User: A leucine in a loop between helices sits at the center of this site on an XRE family transcriptional regulator from Comamonadaceae. How does my nanobody meet it?

Target: MPRVVANKPQPRDSASGKELERLQQAFGEHLRALRHDRLITIEQLAELAGLHPNYVGSVERGERNLSLFNIWRLAGGLEVSVSQLVETLPARVVKRVRRAG

Starting nanobody, numbered sequentially: EVQLVESGGGLVQPGGSLRLSCAASGGSISSGPVGWFRQAPGKEREFVAAIDVRLGRTAYADSVKGRFTISADNSKNTAYLQMNSLKPEDTAVYYCAKRSTGLALDWGQGTLVTVSS

Reply: Every structure and binding effect here is predicted by computation, not measured. That leucine, target L39, is surrounded by nanobody P33 in CDR1, framework F37 and F47, and L105 in CDR3, while R99 hydrogen-bonds to its backbone. Nanobody R57 forms a salt bridge with target E43, and L103 rests against target L78 and E79.

User: What does the nanobody mutation K98D do?

Reply: It is predicted to impair binding severely, leaving no reliable pose. K98 in CDR3 only grazes target L39, so contacts explain little. Reversing its charge may unsettle the loop.

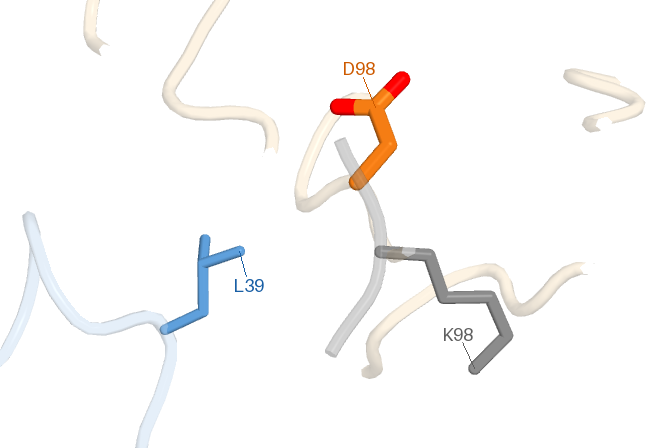
K98D near target L39, with the old side chain gray, the new one orange and target residues blue. Dashes in these pictures mark polar contacts in a single prediction; the description keeps to bonds found in a majority of the models.

User: And G35V+L103F?

Reply: This design ranks far worse and has no dependable pose. G35 in CDR1 brushes target L39, and L103 lies against target L78 and E79. Added bulk could crowd either spot.

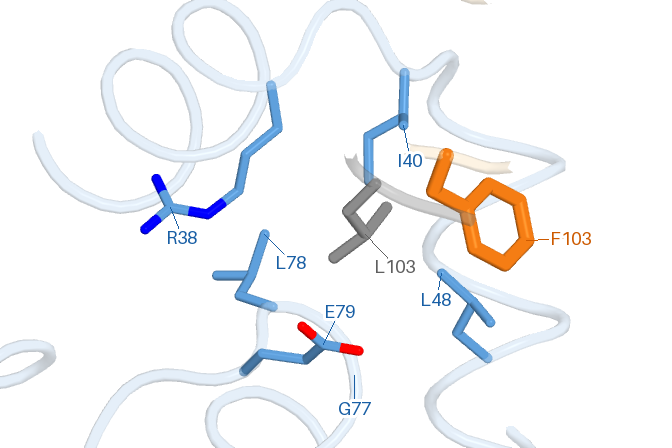
L103F overlaid on the earlier pose, near target I40, L78 and E79.

User: How about R99Y+L105Y in CDR3?

Reply: The calculation strongly disfavors it and finds no convincing complex. Both original residues engage target L39, R99 through the backbone and L105 by packing. Tyrosine rings may not fit there.

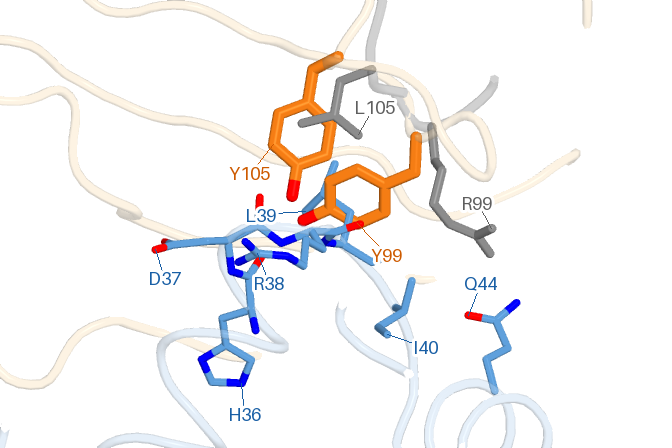
R99Y+L105Y overlaid on the earlier pose, near target D37, R38 and L39.

User: What about R99T+T101S?

Reply: It ranks about the same, so the starting design stays. T99 trades the hydrogen bond to target L39 for packing against it, which may compensate. Neither residue at CDR3 position 101 makes steady contact.

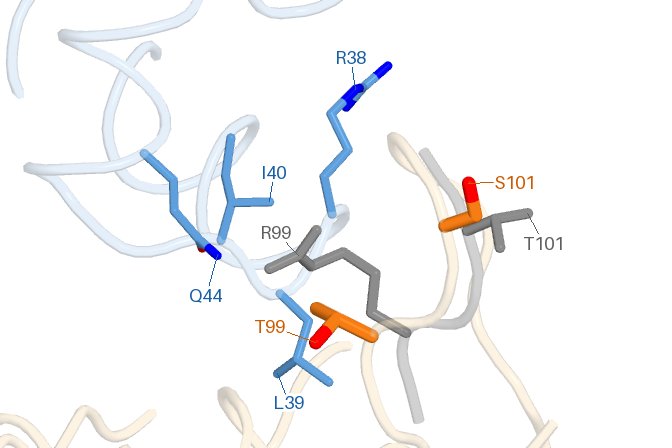
R99T+T101S with target R38, L39, I40 and Q44.

User: What does A50L do in CDR2?

Reply: It is predicted to improve binding and becomes the current lead. Alanine hardly reaches target L39, whereas leucine packs against it, probably burying more nonpolar surface. Nanobody D52 also gains contact with target T41.

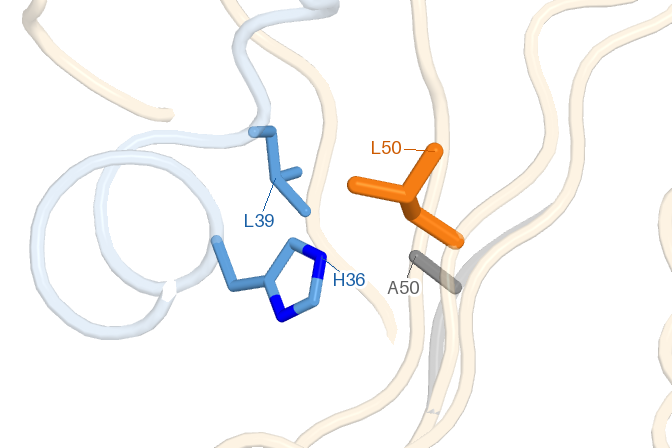
A50L with target H36 and L39.

User: And V34I on top of that?

Reply: Predicted binding is essentially unchanged, and the mutation is dropped. Either side chain at this CDR1 position only skims target L39.

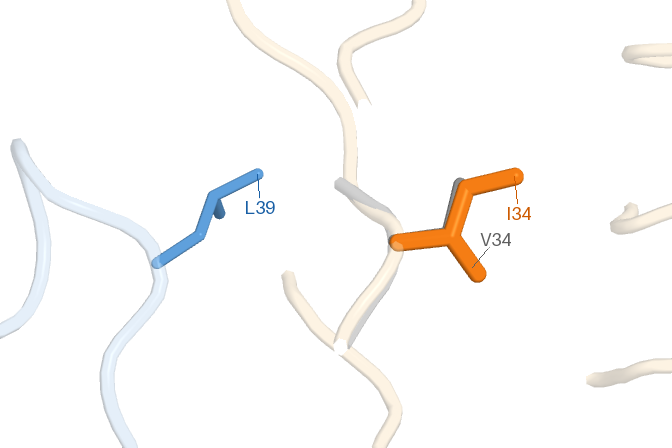
V34I with target L39.

User: How does G35L+R99Q fare?

Reply: It ranks far below the current lead, with no reliable pose. In that lead, G35 grazes target L39 and R99 packs against it. As with G35V, a side chain at 35 may lack room, though R99Q could also be responsible.

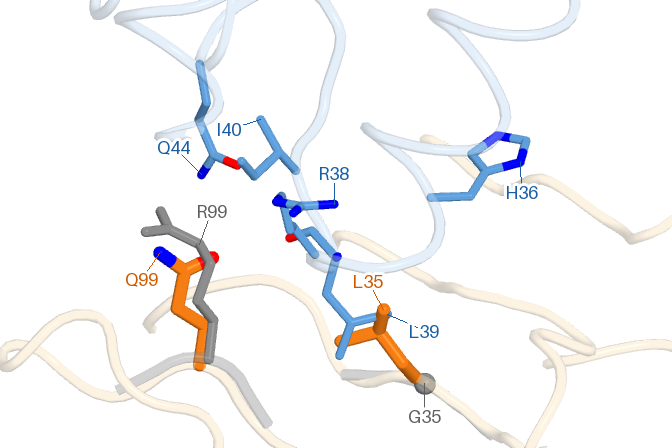
G35L+R99Q overlaid on the earlier pose, near target H36, L39 and Q44.

User: What about D52L?

Reply: The calculation heavily disfavors it and cannot place the nanobody with confidence. D52 in CDR2 sits against target T41, near polar E43 and Q44, a patch that may suit aspartate better than a bulkier, nonpolar leucine.

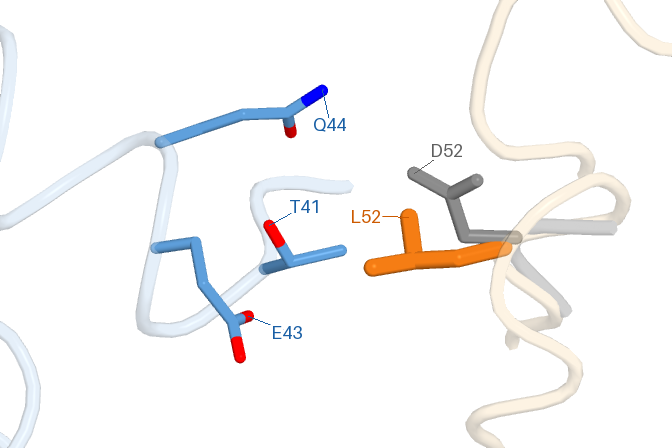
D52L overlaid on the earlier pose, near target T41, E43 and Q44.

User: And G32N in CDR1?

Reply: It ranks better and joins A50L in the current lead. Neither glycine nor asparagine touches the target steadily, so the contacts offer no explanation.

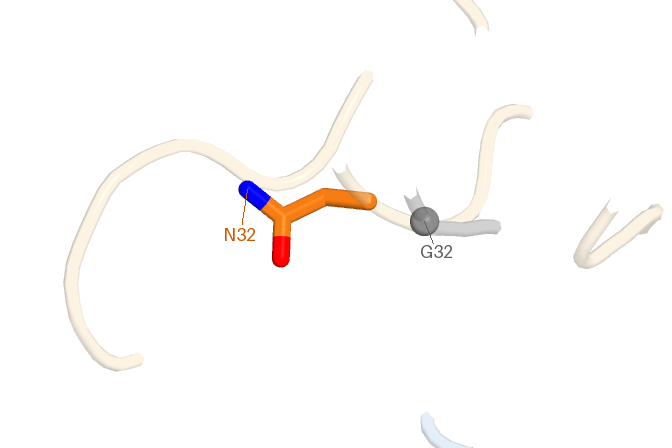
G32N, with no target residue close enough to draw.

User: What happens with G35M+A59H?

Reply: Binding is predicted to be greatly impaired, and no trustworthy pose emerges. G35 borders target L39, while A59 in CDR2 lies against target H36. Either larger replacement might collide with its surroundings.

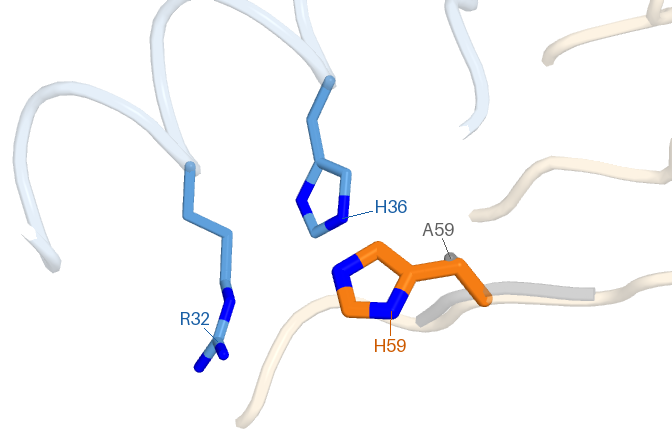
A59H overlaid on the earlier pose, near target R32 and H36.

User: How about D52N+A97F?

Reply: This pair ranks much worse, again without a credible pose. D52 packs against target T41 and, in the current lead, hydrogen-bonds to target Q44. A97 in CDR3 just reaches target L39. The lost charge, the added ring or both could be responsible.

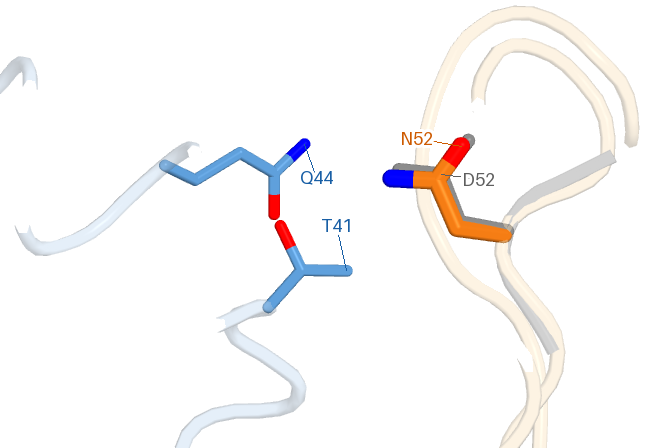
D52N overlaid on the earlier pose, near target T41 and Q44.

User: And L55Q+T101E?

Reply: The calculation favors it, and both mutations enter the current lead. In CDR2, L55 packs against target T41, whereas Q55 hydrogen-bonds to it. Position 101 still makes no steady contact. A less hydrophobic residue at 55 may suit this polar edge, but neither mutation is tested alone.

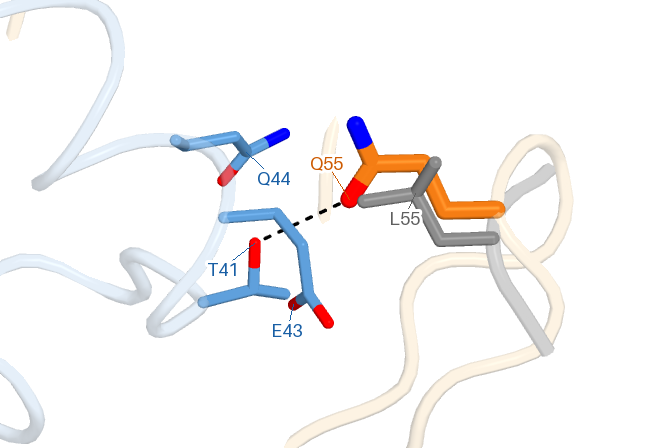
L55Q with target T41, E43 and Q44.

User: What does Q55G+R57S do?

Reply: It is predicted to improve binding and becomes the current lead. G55 gives up the hydrogen bond to target T41. S57 loses the packing and salt bridge with target E43, only brushing T41 and E43. Nanobody D52 also loses its bond to target Q44, while P33 now packs against Q44. Perhaps a trimmer CDR2 lets the nanobody settle differently, outweighing the lost bonds.

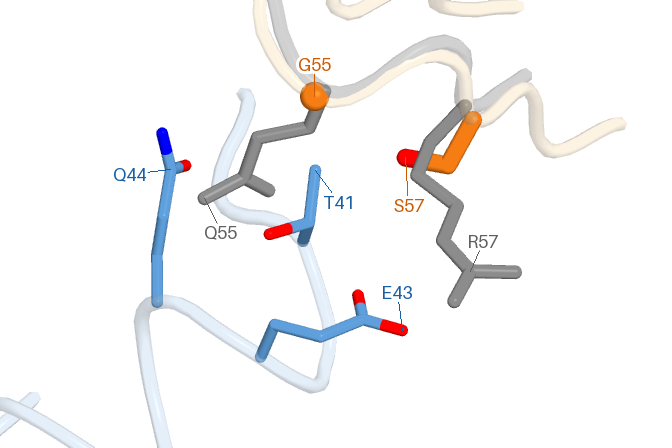
Q55G+R57S with target T41, E43 and Q44.

User: How does L50K fare?

Reply: It ranks far worse. Lysine still packs against target L39 and adds a hydrogen bond to the backbone of target I40, but it brings positive charge close to target R35. Nanobody R99 also loses its hydrogen bonds to the L39 backbone and Q44. Repulsion and those losses probably outweigh the new bond.

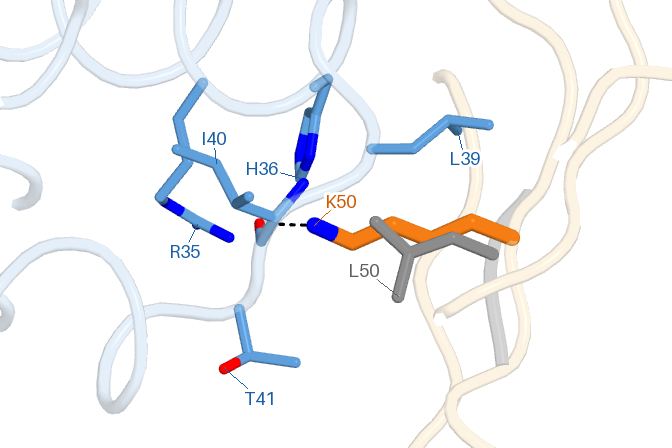
L50K with target R35, L39 and I40.

User: What about L50I+K98L?

Reply: It is strongly disfavored by the calculation. I50 packs against target L39 as leucine does, and position 98 still only grazes it, so the contacts do not explain the drop. Isoleucine's different branching or the loss of lysine might matter.

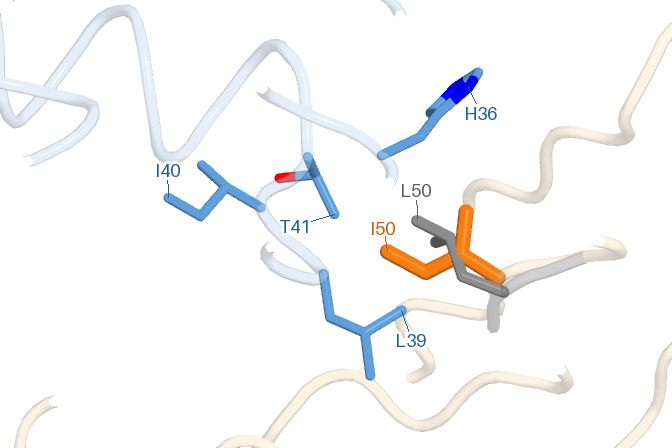
L50I with target H36, L39, I40 and T41.

User: And L103P+L105N?

Reply: It is predicted to impair binding. P103 loses leucine's packing against target I40, L78 and E79. N105 stays against target L39 and hydrogen-bonds to the backbone of target D37. Nanobody R99 swaps its bonds to L39 and Q44 for one to the target R38 backbone, and nanobody F47 loses contact with L39. The new polar contacts apparently cannot make up for these losses.

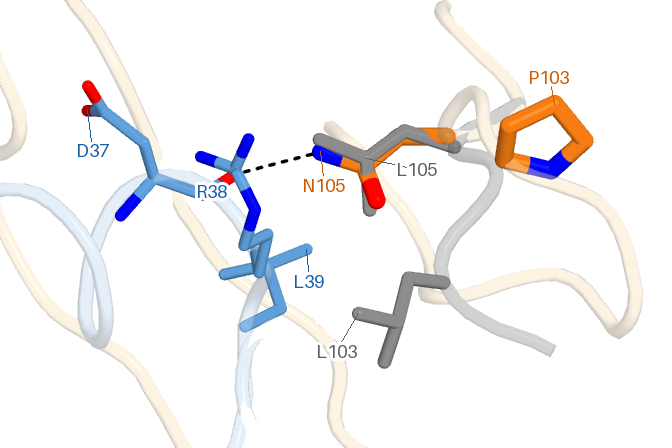
L103P+L105N with target D37, R38 and L39, the old binder overlaid on the new pose.

User: What about L50W+D52S?

Reply: It ranks much worse. W50 spreads across target H36, L39 and T41, beyond leucine's reach, but S52 scarcely meets T41 where aspartate packs against it, and nanobody P33 loses target Q44. The ring may be too large, or the aspartate may be missed.

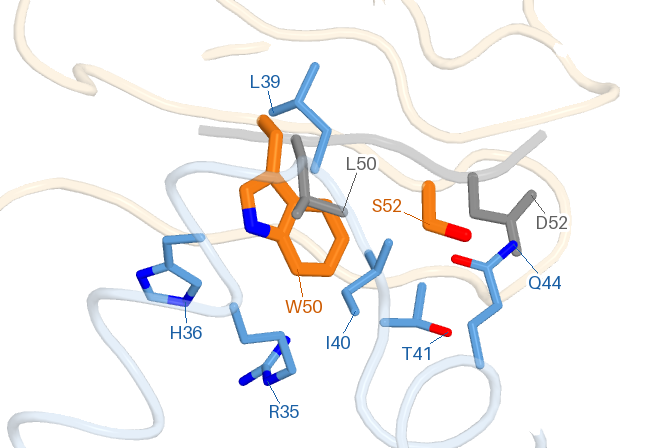
L50W+D52S with target H36, L39, T41 and Q44.

User: Which design is best overall, and what does this target want?

Reply: The best carries G32N+A50L+L55G+R57S+T101E. It ranks far better than the start, with a confidently predicted interface.

Final nanobody: EVQLVESGGGLVQPGGSLRLSCAASGGSISSNPVGWFRQAPGKEREFVALIDVRGGSTAYADSVKGRFTISADNSKNTAYLQMNSLKPEDTAVYYCAKRSEGLALDWGQGTLVTVSS

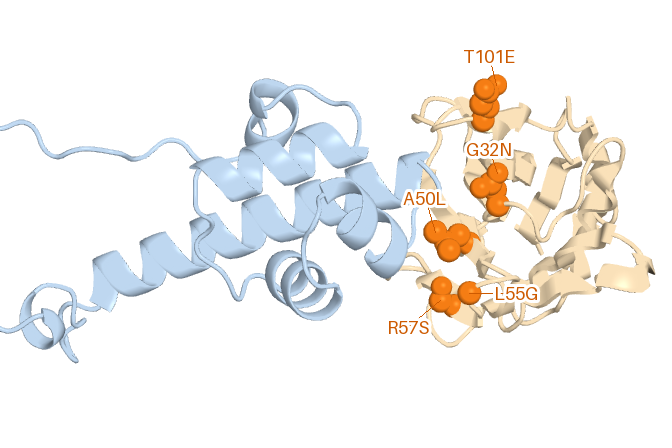
The whole final complex, with the target pale blue, the nanobody pale orange and side chains that differ from the start as orange spheres.

Above all, the predictions favor a largely nonpolar pocket around target L39, formed by nanobody P33, F37, F47, L50 and L105. Leucine is the best residue tried at 50, and it beats alanine in isolation. R99 hydrogen-bonds to the target L39 backbone and Q44, although threonine is tolerated there in an earlier design. L103 extends the packing to target I40, L78 and E79.

Beside target T41, the predictions favor keeping nanobody D52, with small residues at 55 and 57 as a pair. The salt bridge to target E43 is dispensable. Nanobody N32 is also favored, for reasons the contacts do not reveal.

The calculation disfavors lysine at nanobody position 50, near target R35, as well as leucine at 52 and aspartate at 98. Designs that enlarge G35 or replace L103 or L105 also rank worse, though always with a second mutation, so the evidence for keeping each of those is less direct.